The target is a MarR family transcriptional regulator from Clostridium.

Target sequence: MSDINLIDISKKLFSLLMSIHGKAFNPNEFAKGHCIPPSHIKVIFYLHGHDSASVSEIGKKLYISKPNMTPIIDKLVNEGFVTRYEDPNDRRVLRVKLSEKSIIFLDEVKENITKQFVSKLSVLDESELMELSNSADTIKNILSKLS

Starting minibinder sequence: DEEVEEIVKGFRDSLIFPGFMSEEDLEEYIKLLKGELKVFQILLKLLEKRGDPEDEFKIKLAKGTIEVLKDVIKDVEAFLERKKARQ

Co-folded model of the target and the binder:
Amino acid sequence: MSDINLIDISKKLFSLLMSIHGKAFNPNEFAKGHCIPPSHIKVIFYLHGHDSASVSEIGKKLYISKPNMTPIIDKLVNEGFVTRYEDPNDRRVLRVKLSEKSIIFLDEVKENITKQFVSKLSVLDESELMELSNSADTIKNILSKLS
Amino acid sequence: DEEVEEIVKGFRDSLIFPGFMSEEDLEEYIKLLKGELKVFQILLKLLEKRGDPEDEFKIKLAKGTIEVLKDVIKDVEAFLERKKARQ
């Protein structure tokens, strides 16, 4: 009985953690508002956190195949979001970095993230918000004991 | 397994990192990610100790999720160090 309960609890925690990550920021929702496909937005976000990267590195990290990476990078270059260049140390390696247009775009993203989250929460009434806040504190406390 | 890979890919996508967080928020995020990593490591140990062949899918999923979390924690830690260096 205790082993069954423990595994059942573990499955619930797994499902909860996967669900929470999907609710905090959704590239699909942001893509709809800005007419940029989610895969293309993920490349821009990756480059923001890494300054520059090879095309193959991006594909590996984002789980995008090499054939699918080429049209994504081509579109981002053509629309002025990224600059493509040869690696100074190995001309066979293509690297990409963000353009100034992408920096401006990311500033817009930053301004909208809080608005999106507040909008999602605004459908909850006061009782639900209090329960959510208390539950979040409880979960954070328990998770901190495991780290 | 293609099904495990799709779920793990979805999990990685859910760990958005656009670089807007403060140093304090990044430190808290790293702590939470490490806590989540521990949860999946415990789950993996429980499933492997039990040894039920029906758990093979969940074992593969836990292993993939653990690798994603380790990679993301490393990326977020590296970003935090760069942010501190610019300050």
């Amino acid at each position: 009985m205790s082993d069954i309960n423990l595994i059942d609890i573990s499955k619930k925690l797994f499902s909860l953690l996967m669900s929470i990550h999907g609710k905090a920021f959704n590239p699909n929702e942001f893509a709809k508002g800005h007419c940029i496909p989610p895969s293309h937005i993920k490349v821009i976000f990756y480059l923001h956190g890494h300054d520059s990267a090879s095309v193959s590195e991006i594909g590996k990290k984002l789980y995008i195949s090499k054939p699918n990476m080429t049209p994504i990078i081509d579109k981002l270059v053509n629309e002025g979001f990224v600059t493509r260049y040869e690696d100074p140390n190995d001309r066979r390696v293509l690297r990409v970095k963000l353009s100034e247009k992408s920096i401006i775009f990311l500033d817009e993203v930053k301004e909208n993230i809080t608005k999106q989250f507040v909008s999602k929460l605004s459908v909850l009434d006061e009782s639900e918000l209090m329960e959510l806040s208390n539950s979040a504190d409880t979960i954070k406390n328990i998770l901190s004991k495991l780290s | 397994d293609e099904e495990v890979e799709e779920i793990v890919k979805g999990f990685r996508d859910s760990l958005i990192f656009p670089g807007f967080m403060s140093e304090e928020d990044l430190e808290e995020y790293i702590k939470l990610l490490k806590g989540e990593l521990k949860v999946f490591q415990i789950l993996l140990k429980l499933l492997e100790k039990r040894g039920d062949p029906e758990d093979e899918f969940k074992i593969k999923l836990a292993k993939g999720t653990i690798e994603v979390l380790k990679d993301v924690i490393k990326d977020v830690e590296a970003f935090l160090e760069r942010k501190k260096a610019r300050q």

Every structure and binding effect described here was predicted by computation, and none was measured.

We began with D13Q and L43D, a variant predicted to bind less well than its parent, the best design so far. The binder's Asp13 had formed a salt bridge with the target's Lys42, while its Leu43 lay against target Ser10 and Phe14. The swaps removed one charge and put another on a greasy contact, and no reliable pose emerged.

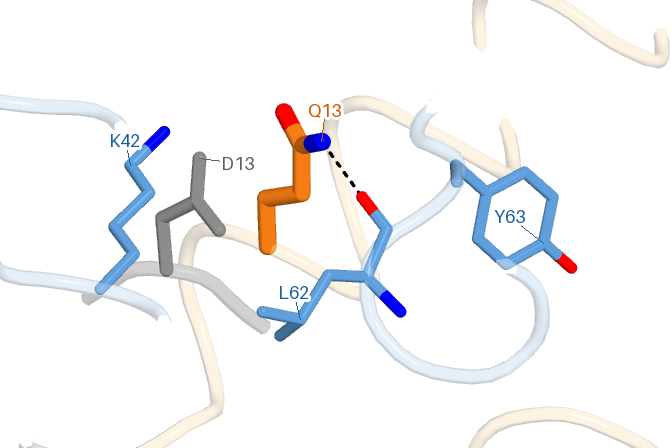
D13Q near target Lys42, Leu62 and Tyr63, with the old side chain gray, the new one orange and target residues blue. In every panel, a dashed line is a polar contact in that particular model; the text goes by what most predictions agree on, which may be fewer bonds.

R12E with F40W left the predicted hold looser than the parent's. The binder's Arg12 had hydrogen-bonded to the backbone of target Lys61 and rested on Tyr63, and its Phe40 had covered target Phe14 and Leu17. Either the charge reversal or the larger ring could explain why the complex became uncertain.

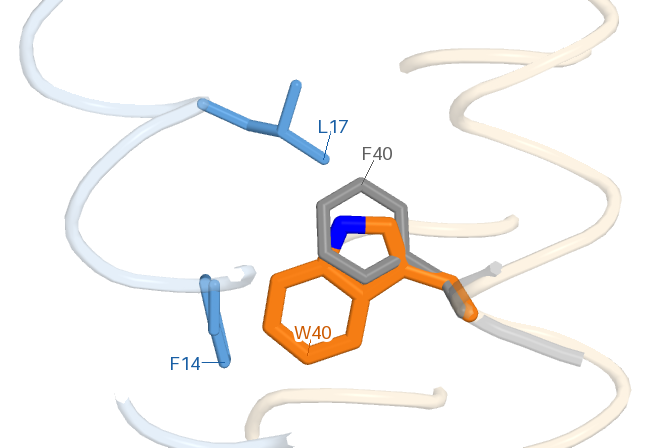
F40W laid onto the parent's pose, with target Phe14 and Leu17.

Next we modeled F11W and P18Y, which appeared to enhance binding. The binder's Trp11 kept the old contacts with target Met18 and His21. Its Pro18 had touched target Phe45 and made a backbone hydrogen bond to His48, whereas Tyr18 reached Gly49 and hydrogen-bonded to His50. Binder Phe17 also gained target Phe25 and Pro27. The swaps shared the credit, and this became the parent.

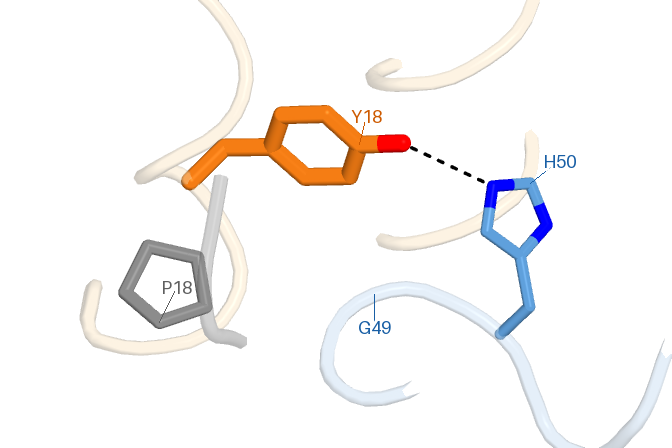
P18Y, with the old binder laid onto the new pose, beside target Gly49 and His50.

K38L with L43E came out probably looser than the parent in the model, with no dependable pose. The binder's Lys38 had leaned on target Leu146, and its Leu43 on target Ser10, Lys11 and Phe14. Again an acid at 43 accompanied a loss, suggesting that the spot prefers hydrocarbon, though the swap was not alone.

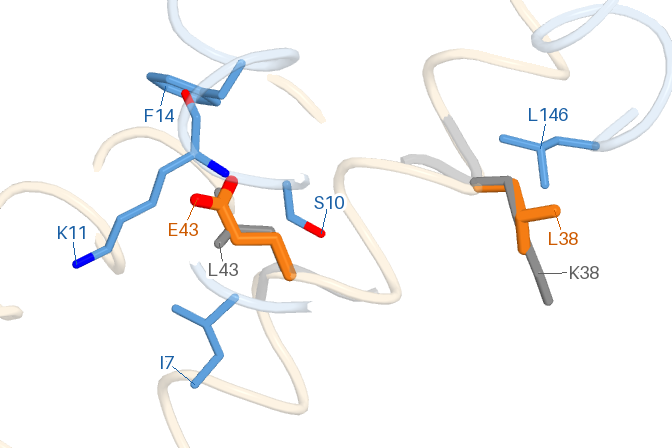
L43E and K38L laid onto the parent's pose, with target Ile7, Ser10, Lys11, Phe14 and Leu146.

The D13S variant was predicted to be less able to bind, and could not be placed with confidence. This time the swap stood alone. Serine, like glutamine earlier, lacks the negative charge that paired the binder's Asp13 with target Lys42, so that salt bridge probably mattered.

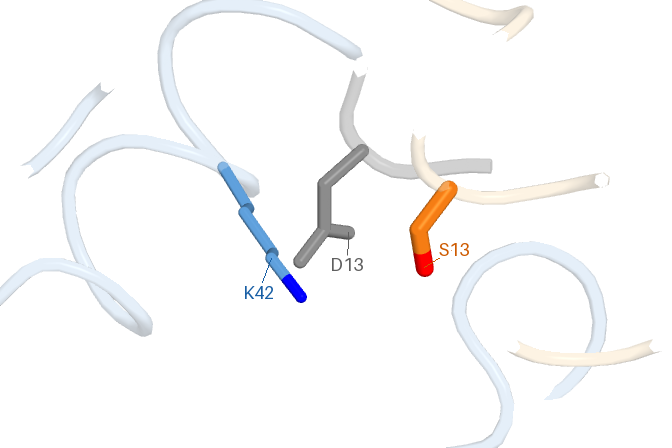
D13S beside target Lys42.

I16L tightened the computed hold. The binder's Ile16 had touched target Lys42 and Phe45, while leucine touched Lys42 and Leu62. Binder Phe40 and Thr65 also picked up target Met18. Leucine is the same size but branches farther from the backbone, which may have seated the helix better. This became the parent.

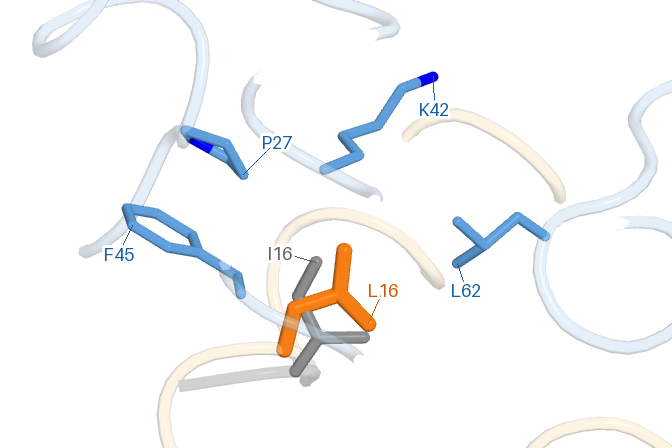
I16L among target Pro27, Lys42, Phe45 and Leu62.

When L46F and T65E were modeled, they appeared to impair binding severely, leaving no trustworthy pose. The binder's Leu46 had met target Leu6 and Ile7, and its Thr65 had met target Met18. A ring might have crowded the first site, or a charge might have suited the second poorly.

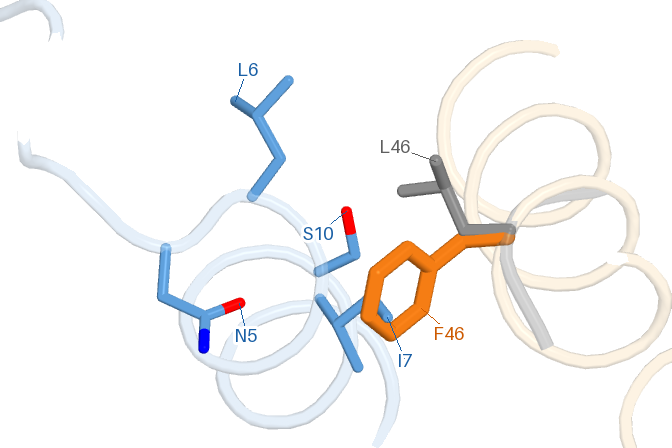
L46F laid onto the parent's pose, with target Asn5, Leu6, Ile7 and Ser10.

D71W was flagged as probably far looser than the parent. Tryptophan still touched target Lys61 but could not replace the salt bridge made by the binder's Asp71. The binder shifted, and its Asp13 lost target Lys42 too, so one swap cost two charge pairs.

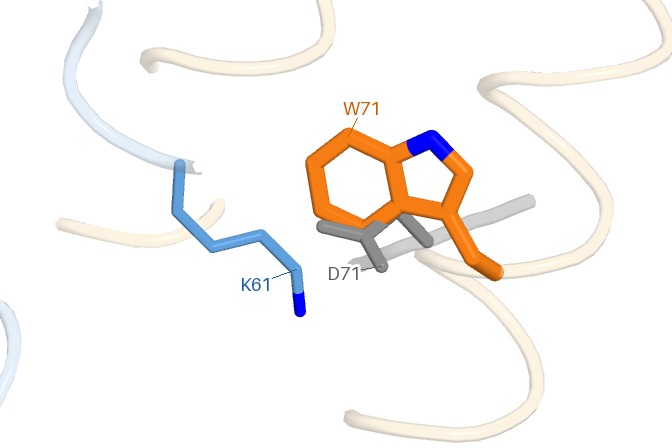
D71W beside target Lys61.

The R82V variant was expected to be much less able to bind. The binder's Arg82 had hydrogen-bonded to the backbone of target Gly49, rested on His50 and paired with Asp51. Short, nonpolar valine offers neither the reach nor the charge, which plausibly explains why no clear pose remained.

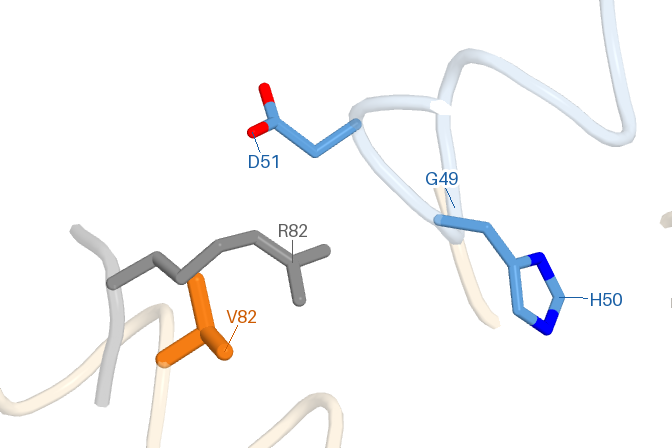
R82V with target Gly49, His50 and Asp51.

K34N with D71W left the predicted hold far looser and the placement uncertain. The binder's Lys34 had touched target Ser147, and its Asp71 had paired with target Lys61. Since D71W alone had already cost heavily, we learned little about position 34.

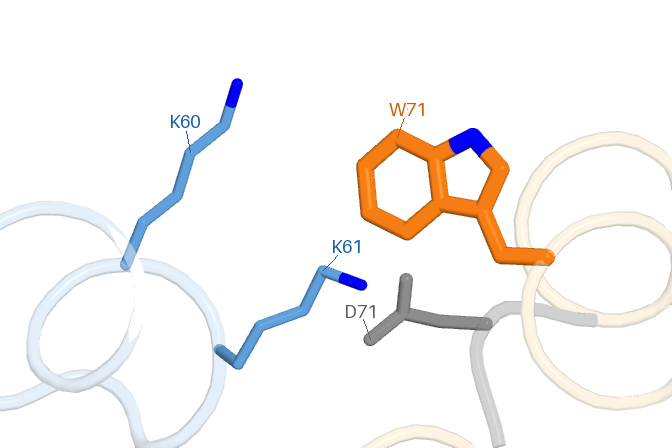
D71W with target Lys60 and Lys61.

We then modeled W11F with L61A, which appeared to weaken binding greatly. The binder's Leu61 had pressed on target Phe14, but alanine made no lasting contact. In a shifted pose, binder Phe11 left target Met18 and His21 for Phe14, and the Asp13 salt bridge disappeared. Shrinking two hydrophobic side chains may have unseated the interface.

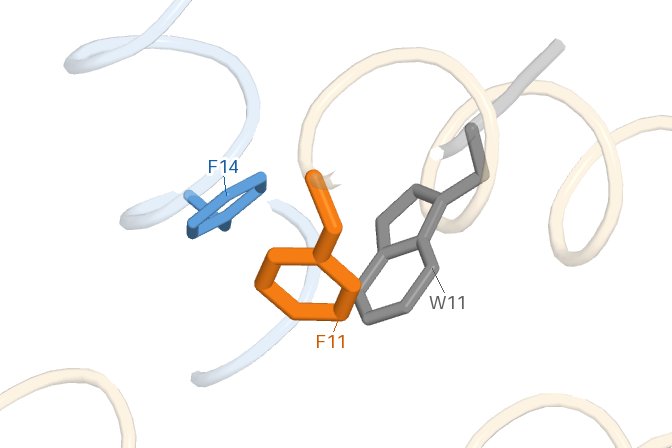
W11F, with the old binder laid onto the new pose, beside target Phe14.

Y18P with D75N looked far looser than the parent in the prediction, with no convincing pose. The binder gave up Tyr18, which had engaged target Gly49 and His50, and Asp75, which had touched His50 and formed a second salt bridge to target Lys61. Either loss could have been responsible.

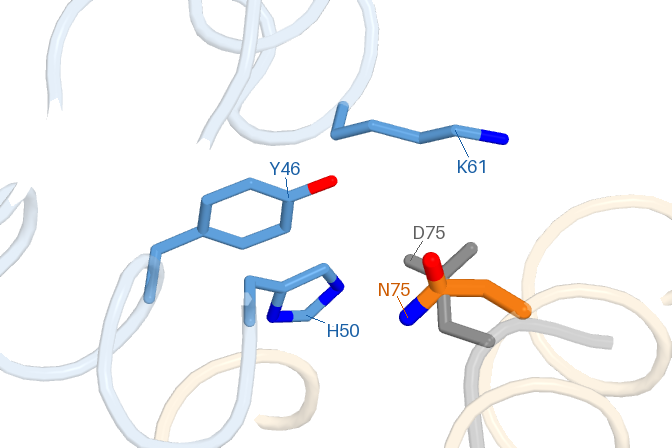
D75N with target Tyr46, His50 and Lys61.

The L43D and R50N variant was predicted to bind much less well. The binder's Asp43 gained a salt bridge with target Lys11 but lost the leucine's contact with Phe14. Its Asn50 no longer sat on target Ile7 as arginine had, and the binder slid, pulling three residues off target His21. Even a new charge pair and one less repulsion near Lys11 apparently could not compensate.

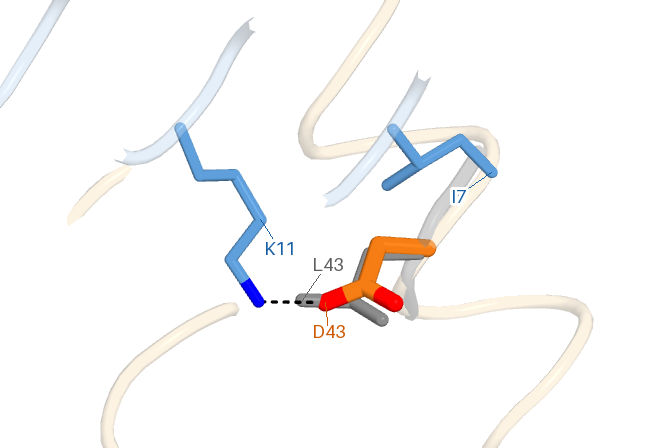
L43D, with the old binder laid onto the new pose, beside target Ile7 and Lys11.

S14T with L46M greatly loosened the computed hold and left the pose unresolved. The binder's Ser14 had sat against target His21, and its Leu46 against target Leu6 and Ile7. Both swaps were mild, and the contacts did not explain so large a loss.

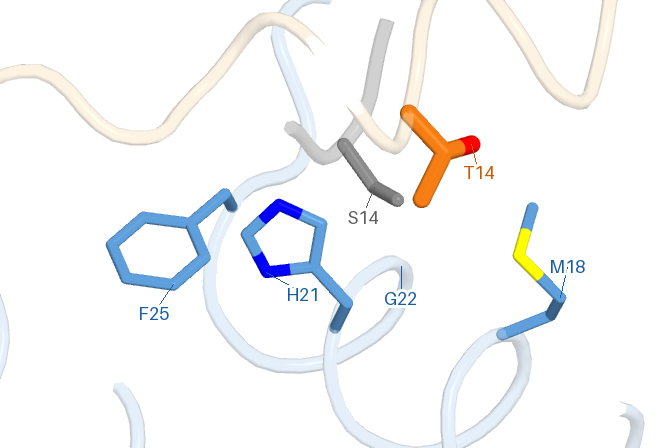
S14T with target Met18, His21, Gly22 and Phe25.

Modeled together, F17W and D71N appeared to impair binding sharply. The binder's Trp17 kept target Phe25, Phe30, Phe45 and Ile113 but lost Asn26 and Pro27. Its Asn71 only grazed target Lys61. As with tryptophan at 71, the salt bridge was gone, though the larger ring at 17 may also have contributed.

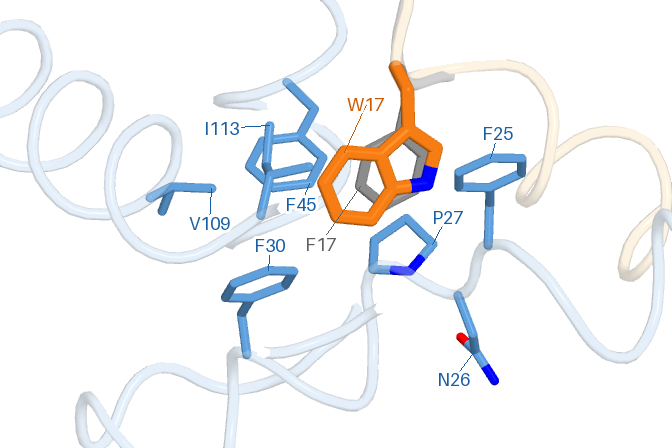
F17W among target Phe25, Asn26, Pro27, Phe30, Phe45, Val109 and Ile113.

W11F with L15F was flagged as probably tighter than the parent. The binder's Phe11 stayed on target Met18 and His21, and its Phe15 met His21 as leucine had, now ring against ring. Binder Leu16 gained target Tyr46, and Tyr18 hydrogen-bonded to the backbone of target Gly49. Phe11 was evidently workable here, casting suspicion on L61A in the earlier pairing. Both swaps went into the new parent.

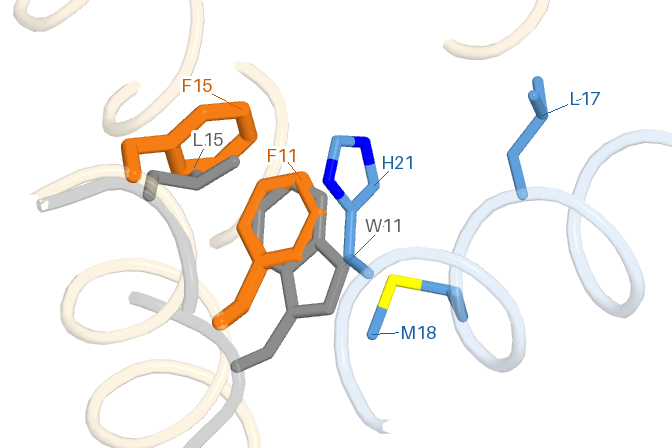
W11F and L15F with target Leu17, Met18 and His21.

The K58Y and F79V variant was predicted to bind about as well as the parent, which we kept. The binder's Tyr58 retained target Lys11 and added Phe14, and its Val79 still touched target Gly49, while binder Tyr18 traded Gly49 for His50. These positions seemed tolerant, unless their effects canceled.

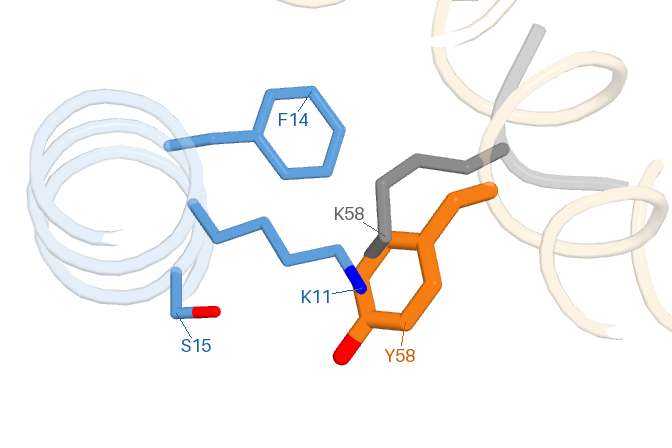
K58Y with target Lys11, Phe14 and Ser15.

L32I with E36P left the predicted hold far looser. The binder's Ile32 kept the contact with target Lys140. Its Glu36 had hydrogen-bonded to target His21, whereas proline touched only the target's Leu13, Leu17 and Leu143, and binder Phe11 lost His21 too. Proline also strains helices, making it the likelier culprit.

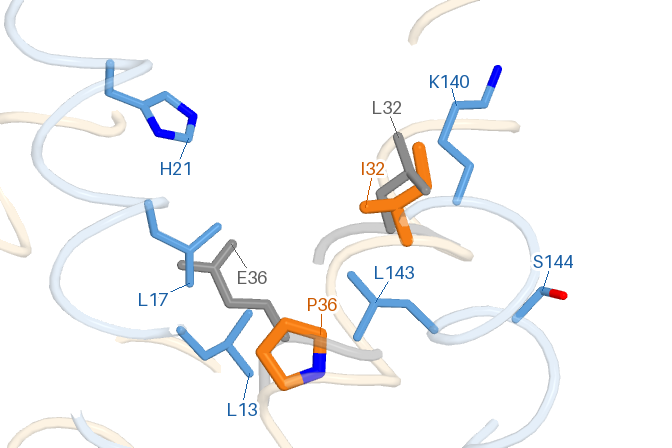
E36P and L32I with target Leu13, Leu17, His21, Lys140, Leu143 and Ser144.

The best design overall came from W11F with L15F, and was predicted to bind far better than the start. With position 11 back to phenylalanine, it differed by just L15F, I16L and P18Y.

Final sequence: DEEVEEIVKGFRDSFLFYGFMSEEDLEEYIKLLKGELKVFQILLKLLEKRGDPEDEFKIKLAKGTIEVLKDVIKDVEAFLERKKARQ

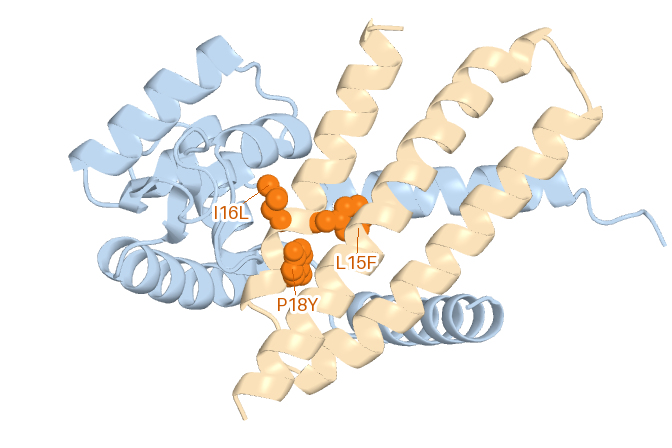
The final complex, with the target pale blue, the binder pale orange and side chains that differ from the start as orange spheres.

So what did this target want? The predictions favored a hydrophobic first helix on the binder, with Phe11 and Phe15 at target His21, Leu16 reaching target Leu62, Phe20 near target Ile113, and Tyr18 by the target's Gly49 loop. Of these, only Leu16 was tested alone. The favored designs also kept binder Phe40, Leu43 and Leu61 on target Phe14, and binder Leu46 on target Leu6 and Ile7.

Around that core, the predictions favored complementary charges: binder Asp13 for target Lys42, binder Asp71 and probably Asp75 for target Lys61, and binder Arg82 for target Asp51. They argued against breaking those pairs and, on the less certain evidence of double swaps, against an acid at binder position 43, alanine at 61, or proline in place of the Glu36 that hydrogen-bonded to target His21.